Engineer: The target is a YpoC-like domain-containing protein from Bacillaceae. Its site combines hydrophobic helix surfaces, neighbouring loops and acidic side chains.

The target sequence: MSRFHTDLFQAWKKKSPEIGLLFREKKYQQAVSPMQSNLKQFKQALALLNGTDESVLDVNTLKHKPINVVERMLYIEENLSQYHAFIQLQALYEELEKLYAKVAILEAYQE

The starting binder, a nanobody numbered sequentially: QVQLQESGGGLVQPGGSLRLSCTASESNVVALLMGWYRQISGKERELVARIGRNGTYIDYSDSVKGRFTITRDNTKNTVYLQMNSLKRGDTAVYYCNAFVLRSGKLEEIWGQGTQVTVSS

Co-folded model of the target and the binder:
């Protein structure tokens, strides 16, 4: 059983330059696997932020999510070998990290 | 450092009941998921039950459905596991698990484990 890694944003920051190099060197097919695995990690982190699991994730019901996340995730999933999908995945990770920080602040003050 | 404090384990006869509880040590953390795992001797740790912050997501392993009930109290950052109709196969060390946000950082925390023994 694969376990979710809580240092996922640091892991992404380490991995994203490696993926970027694959695109710069036009190794598009070699980018598919790391793009797919990091999109899956993004979905897991999005689910966790909302107190649920990726296996039952219904994005329309999520309280905390990036704007237009459904369309953006679908674009990435359908275009794993495309540079613009990589740029979009970077944006989604940055936005999710900000949401994690926002939720921690807002919900701590409510308590 | 956030720590989980578990209680409620022990020895019980088959058909008996136990209630486990687990509390995060700091009141200013946000617990996103809380749950219970168990380790049967000689086996890998396995999910028993998990519950989301708002209570709508609940996941039970098939082996405990209908016998165990997980609940949580967010005002105390506490999760409970009511274990009914206990069987010898439920004998294990039960570990509390939580994913918490503290100072903007996500952490996975495990309890020390509590022994549950079902024996006649």
């Amino acid at each position: 059983m694969s376990r979710f890694h809580t240092d996922l944003f640091q892991a992404w920051k380490k991995k994203s330059p490696e993926i970027g190099l694959l695109f710069r060197e036009k190794k598009y097919q070699q980018a598919v696997s790391p793009m797919q695995s990091n999109l899956k990690q993004f979905k897991q982190a999005l689910a966790l932020l909302n107190g649920t699991d990726e296996s039952v994730l219904d994005v329309n019901t999520l309280k905390h999510k990036p704007i237009n996340v459904v369309e953006r995730m679908l674009y990435i999933e359908e275009n794993l070998s495309q540079y613009h999908a990589f740029i979009q995945l970077q944006a989604l990770y940055e936005e999710l990290e900000k949401l994690y920080a926002k939720v921690a602040i807002l919900e701590a003050y409510q308590e | 450092q956030v720590q989980l404090q578990e209680s409620g384990g022990g020895l019980v006869q088959p058909g008996g009941s136990l209630r486990l509880s687990c509390t995060a040590s700091e009141s200013n953390v946000v617990a996103l998921l809380m749950g219970w795992y168990r380790q049967i001797s000689g086996k890998e740790r396995e999910l028993v039950a998990r519950i989301g912050r708002n209570g709508t997501y609940i996941d039970y392993s098939d082996s405990v459905k209908g016998r165990f009930t997980i609940t949580r109290d967010n005002t105390k950052n506490t999760v409970y596991l009511q274990m009914n109709s206990l069987k010898r196969g439920d004998t294990a060390v039960y570990y509390c698990n939580a994913f918490v946000l503290r100072s903007g950082k996500l952490e996975e925390i495990w309890g020390q484990g509590t022994q549950v023994t079902v024996s006649s």

Analyst: Every structure and binding change here is a computational prediction, not a measurement.

Engineer: The starting binder is our template. What about R to L at position 50, F to W at position 99 and G to S at position 104? R50 salt-bridges target D53, F99 contacts target F4, T6 and L48, and G104 grazes target A104.

Analyst: Computed binding goes down sharply, with no reliable pose. Leucine cannot keep the salt bridge, which may contribute.

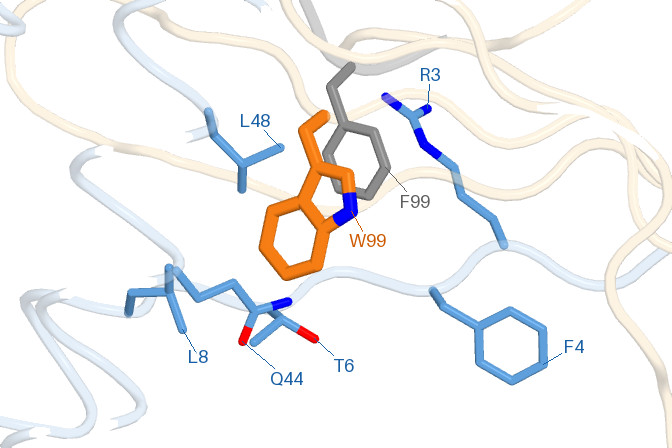
F (gray) to W (orange) at position 99, with target F4, T6 and L48 in blue. Each close-up shows one of several predicted models, with close polar atoms joined by dashes; the discussion ignores those that don't recur across predictions.

Engineer: Next are L to P at position 32, G to A at position 52, Y to W at position 57 and L to Y at position 106. Both leucines touch target L48, while Y57 lies against target T52, D53 and V56.

Analyst: Predicted affinity is far lower, and placement is uncertain. Proline may distort CDR1, or the larger rings may crowd the interface.

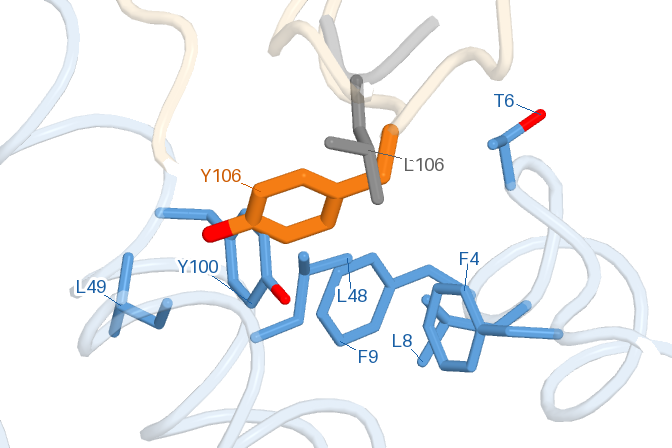
L to Y at position 106, overlaid on the template pose near target L48 and Y100.

Engineer: And R to S at position 50, L to T at position 106 and E to D at position 108? L106 meets target F4, T6, L48 and Y100; E108 skims target T6.

Analyst: The modelled interaction gets much weaker, without a dependable pose. Losing both a salt bridge and hydrophobic bulk is a plausible cause.

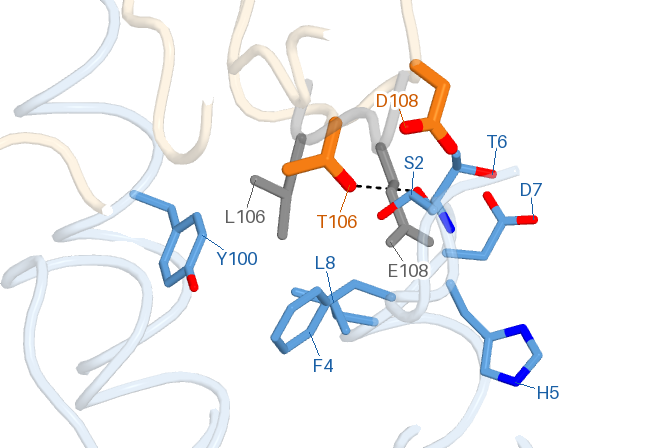
L to T at position 106 and E to D at position 108, near target F4 and T6.

Engineer: Consider V to I at position 30, Y to T at position 57, F to Y at position 99 and L to T at position 101. V30 touches target E107, and L101 target Y100, V103 and A104.

Analyst: This design is predicted to weaken binding greatly. No clear pose emerges, but the small threonines may leave gaps.

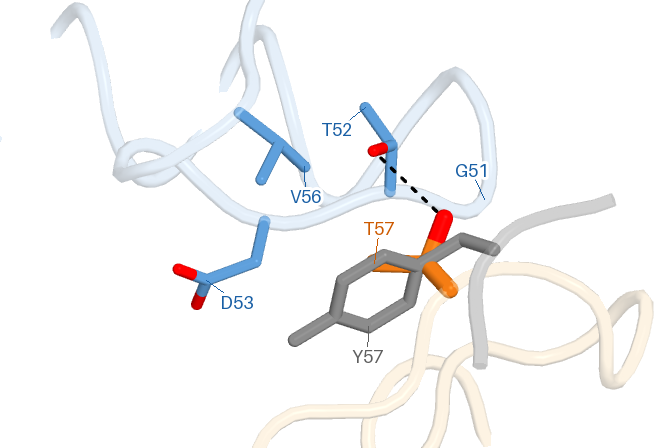
Y to T at position 57, near target T52, D53 and V56.

Engineer: What of L to T at position 33, R to N at position 53 and L to G at position 106? L33 contacts target L48 and G51; R53 salt-bridges target E107.

Analyst: Computed binding drops steeply, leaving the pose unresolved. Removing two leucines and a charge probably sacrifices both packing and attraction.

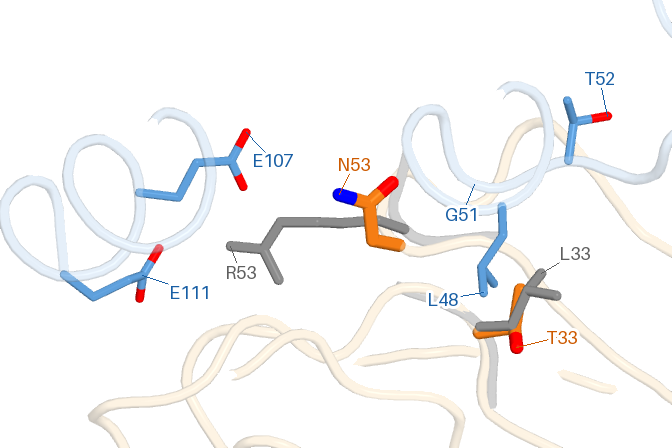
R to N at position 53 and L to T at position 33, overlaid on the template pose near target E107 and L48.

Engineer: Then G to A at position 104, L to I at position 106 and E to M at position 108? Of these, only L106 makes substantial contact.

Analyst: Predicted affinity is much lower, with no trustworthy contacts to explain why.

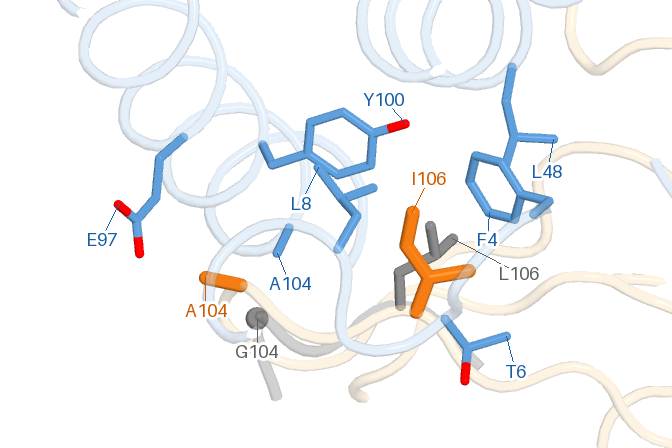
L to I at position 106 and G to A at position 104, near target Y100 and A104.

Engineer: How about F to Y at position 99, L to M at position 101 and E to L at position 107? F99 and L101 rest on target L48 and Y100 respectively; binder E107 grazes target T6.

Analyst: Computed binding goes up sharply, making this the template. The pose shifts: Y99 meets target L8 and L48, M101 target Y100 and V103, and L107 target D7. Binder L106 trades target F4 and T6 for L8 and F9, gaining a backbone hydrogen bond with L8. That pairing may help, as may removing a negative charge near target D7, but no edit is isolated.

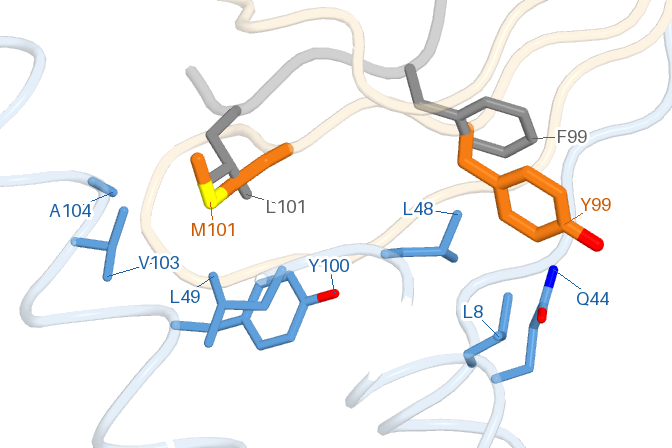
L to M at position 101 and F to Y at position 99, near target L8, L48 and Y100.

Engineer: Next come R to K at position 50, Y to K at position 57, L to V at position 106 and L to Y at position 107. The first two contact target D53; the leucines contact target L8 and D7 respectively.

Analyst: The modelled interaction gets weaker. The binder sits differently, with K50 reaching target Q36 and E77, K57 target E78, V106 target V70 and E71, and Y107 target N60. These contacts apparently compensate poorly for those lost.

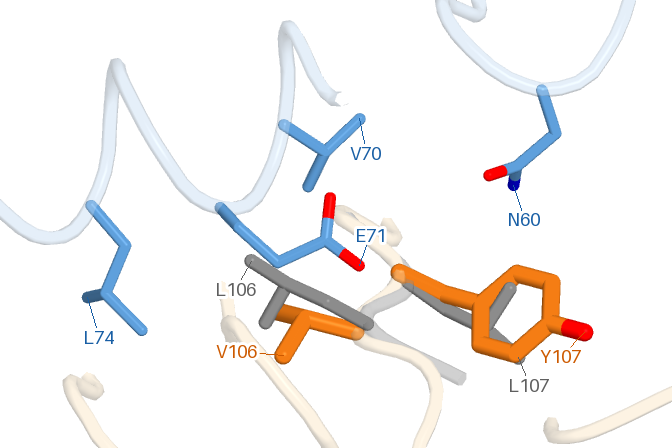
L to V at position 106 and L to Y at position 107, with the template overlaid on the new pose near target N60, V70 and E71.

Engineer: And G to N at position 52, L to K at position 106 and I to T at position 109? G52 brushes target G51, L106 nestles among target L8, F9, A45, L48 and Y100, and I109 touches target H5.

Analyst: Predicted affinity is far lower, with no convincing pose. Burying lysine's charge among hydrophobic residues is probably costly.

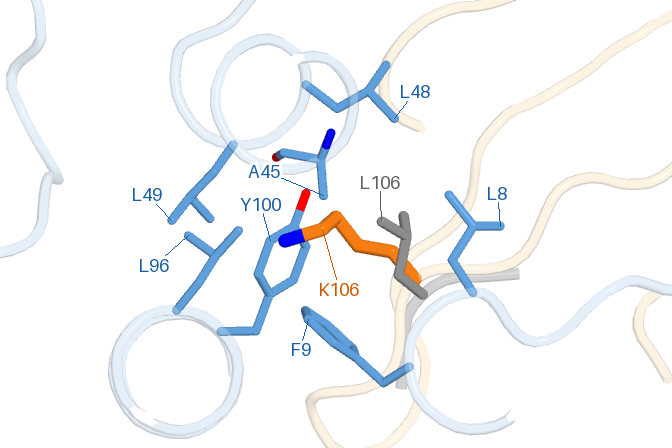
L to K at position 106, overlaid on the template pose near target L8, F9 and Y100.

Engineer: Consider L to I at position 32, L to M at position 33, N to Q at position 54 and E to S at position 108. Both leucines contact target L48, N54 skims target G51, and E108 pairs backbones with target T6.

Analyst: Together they are predicted to weaken binding greatly. The pose is uncertain and the cause unclear, since serine could keep a backbone bond.

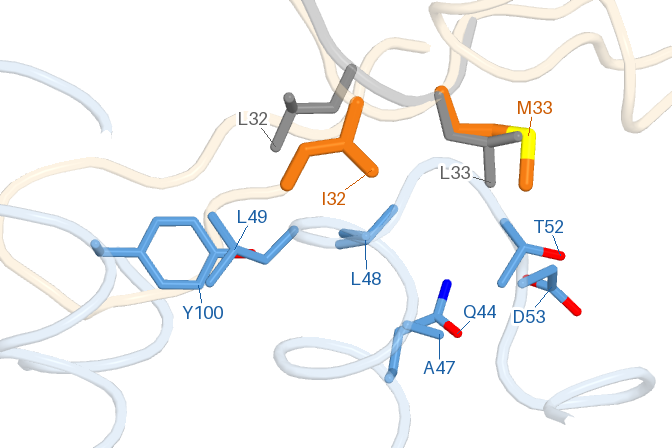
L to I at position 32 and L to M at position 33, overlaid on the template pose near target L48.

Engineer: What about Y to W at position 57, G to L at position 104, L to Y at position 106 and L to A at position 107? Y57 covers target V56, G104 and L106 border target Y100, and L107 touches target D7.

Analyst: Computed binding goes far down, without a credible pose. Three enlarged residues may simply not fit.

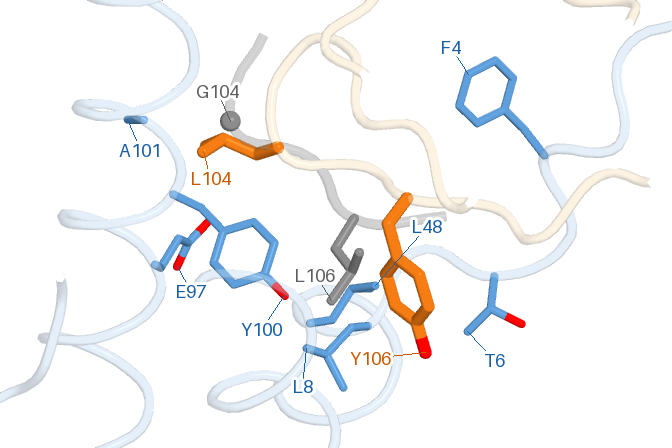
L to Y at position 106 and G to L at position 104, near target L8 and Y100.

Engineer: Then V to I at position 30, A to T at position 31, R to Y at position 102 and K to R at position 105? V30 contacts target E107, K105 grazes target D7, and the others lack steady contacts.

Analyst: The modelled interaction gets much stronger, and this becomes the template. I30 keeps target E107, R105 settles against target D7, and T31 and Y102 have no steady partners. Binder L33 and R50 gain packing against target D53, while M101 loses target V103 and L106 loses target L48. Arginine's broad, positive tip may suit the aspartate, though credit belongs to the set.

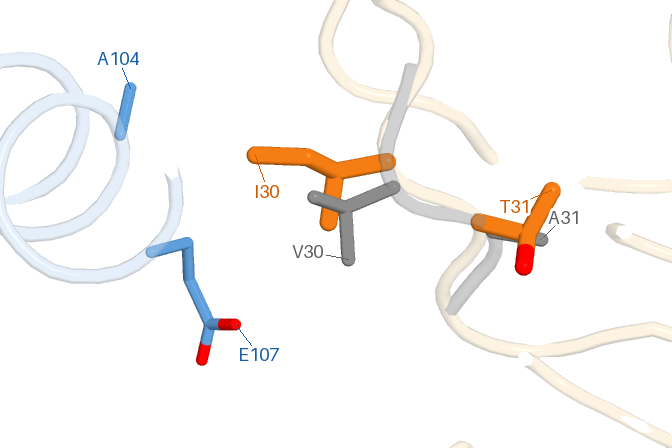
V to I at position 30 and A to T at position 31, near target A104 and E107.

Engineer: Next are L to I at position 32, R to H at position 53 and Y to Q at position 57. They currently engage target L48, E107 and the D53 loop, respectively.

Analyst: Predicted affinity is much lower. In a shifted pose, I32 keeps target L48, but H53 and I30 lose target E107, and Q57 retains only target T52. The lost salt bridge and ring packing probably outweigh gains elsewhere.

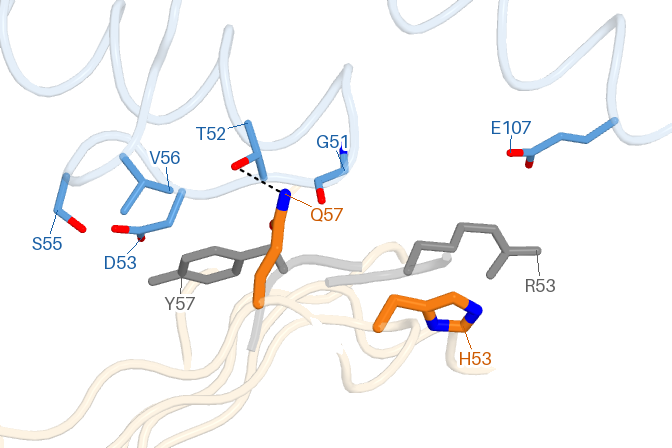
Y to Q at position 57 and R to H at position 53, with target T52 and E107.

Engineer: And Y to T at position 57, M to I at position 101 and S to R at position 103? Y57 covers that loop, M101 touches target Y100, and S103 has no steady partner.

Analyst: Computed binding goes down. I101 keeps target Y100, while T57 and R103 make no lasting contact. Losing the ring likely hurts, despite a new backbone bond between binder R53 and target G51.

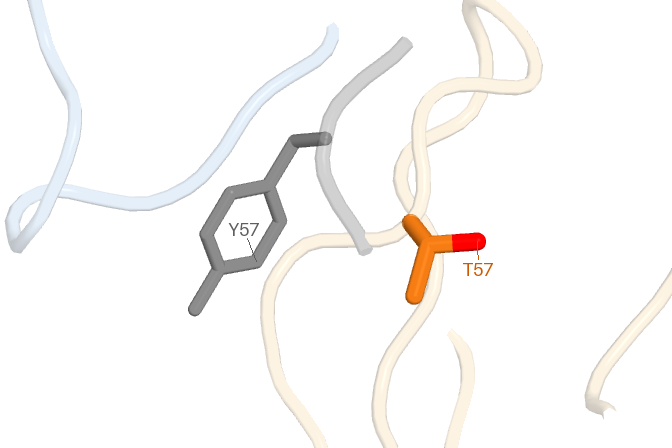
Y to T at position 57, with the template overlaid on the new pose and no target residue close enough to draw.

Engineer: How about N to S at position 54, Y to R at position 57, Y to N at position 99 and L to I at position 107? N54 brushes target G51, Y57 meets target V56, Y99 target L8 and L48, and L107 target D7.

Analyst: The modelled interaction gets far weaker, with placement unresolved. Replacing both aromatic rings with polar groups plausibly undermines packing.

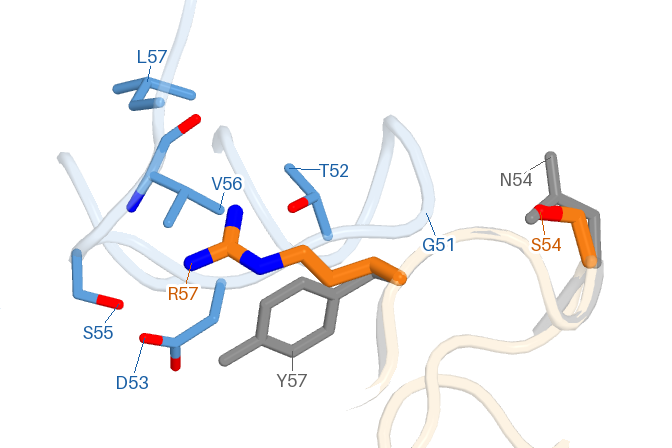
Y to R at position 57 and N to S at position 54, overlaid on the template pose near target G51 and D53.

Engineer: Consider L to R at position 32, R to K at position 105 and I to F at position 109. Their target partners are L48, D7 and H5, respectively.

Analyst: This is predicted to weaken binding severely, and no reliable pose appears. Charged arginine probably suits target L48 poorly.

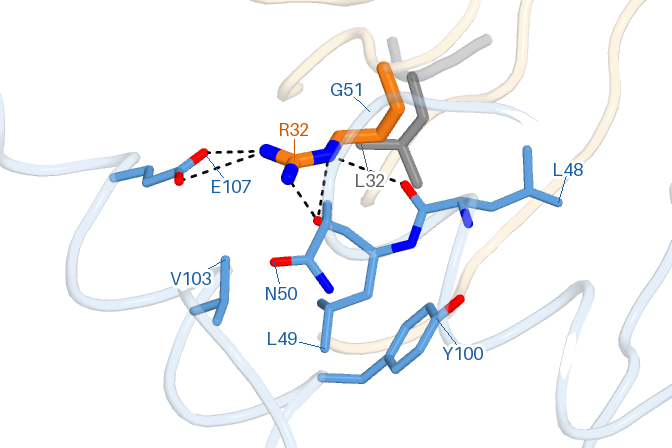
L to R at position 32, near target L48 and Y100.

Engineer: What of G to E at position 52, R to K at position 105 and L to G at position 106? G52 skims target G51, R105 meets target D7, and L106 contacts target L8, F9, A45 and Y100.

Analyst: Computed binding falls sharply, without a clear pose. Glycine likely leaves a cavity, and glutamate may repel target D53.

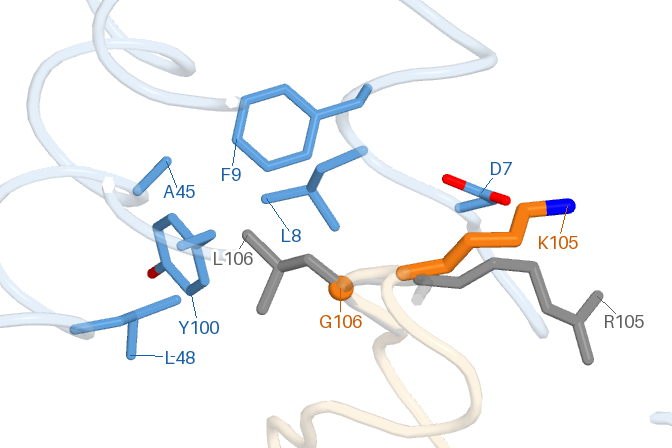
L to G at position 106 and R to K at position 105, overlaid on the template pose near target D7, L8 and F9.

Engineer: And R to V at position 50, G to V at position 52 and Y to T at position 99? R50 salt-bridges target D53, G52 borders target G51, and Y99 spans target L8 and L48.

Analyst: Predicted affinity is far lower. The pose is uncertain, but losing the charge pair and the ring could explain it.

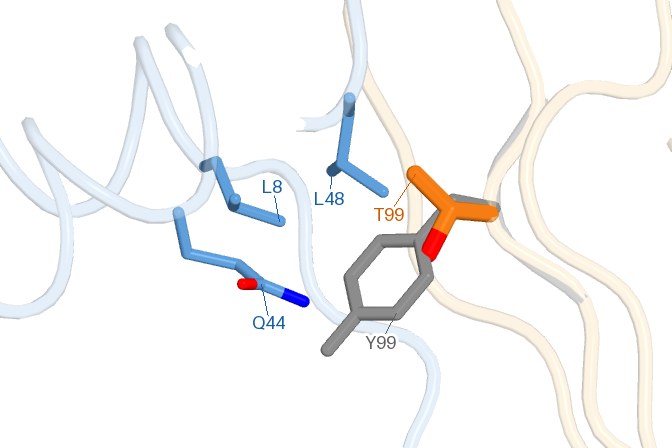
Y to T at position 99, overlaid on the template pose near target L8, Q44 and L48.

Engineer: Which design comes out best overall?

Analyst: The current template, carrying I30, T31, Y99, M101, Y102, R105 and L107. Its interface is confidently modelled, and its predicted affinity is far higher than at the start.

Its sequence: QVQLQESGGGLVQPGGSLRLSCTASESNVITLLMGWYRQISGKERELVARIGRNGTYIDYSDSVKGRFTITRDNTKNTVYLQMNSLKRGDTAVYYCNAYVMYSGRLLEIWGQGTQVTVSS

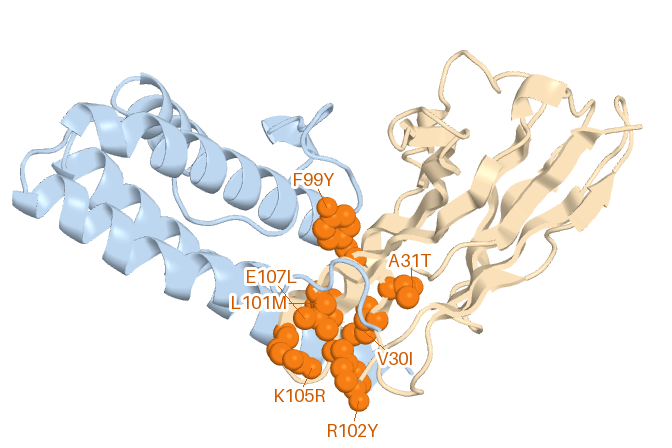
The final complex, with the target pale blue, the binder pale orange and changed side chains as orange spheres.

Engineer: What does this target want from a binder?

Analyst: The predictions favor a hydrophobic centre: binder L32, L33 and Y99 around target L48, M101 against target Y100, and L106 among target L8, F9, A45 and Y100. Backbone bonds join binder 106 and 108 to target L8 and T6. Around that centre, they favor binder Y57 over the target's D53 loop, and arginines at 50, 53 and 105 facing target D53, E107 and D7.

Because the edits come in groups, individual preferences remain inferences. Still, every design replacing binder R50, Y57 or L106 has lower predicted affinity. The predictions favor keeping those three, and avoiding buried charges, shrunken central side chains and broken salt bridges.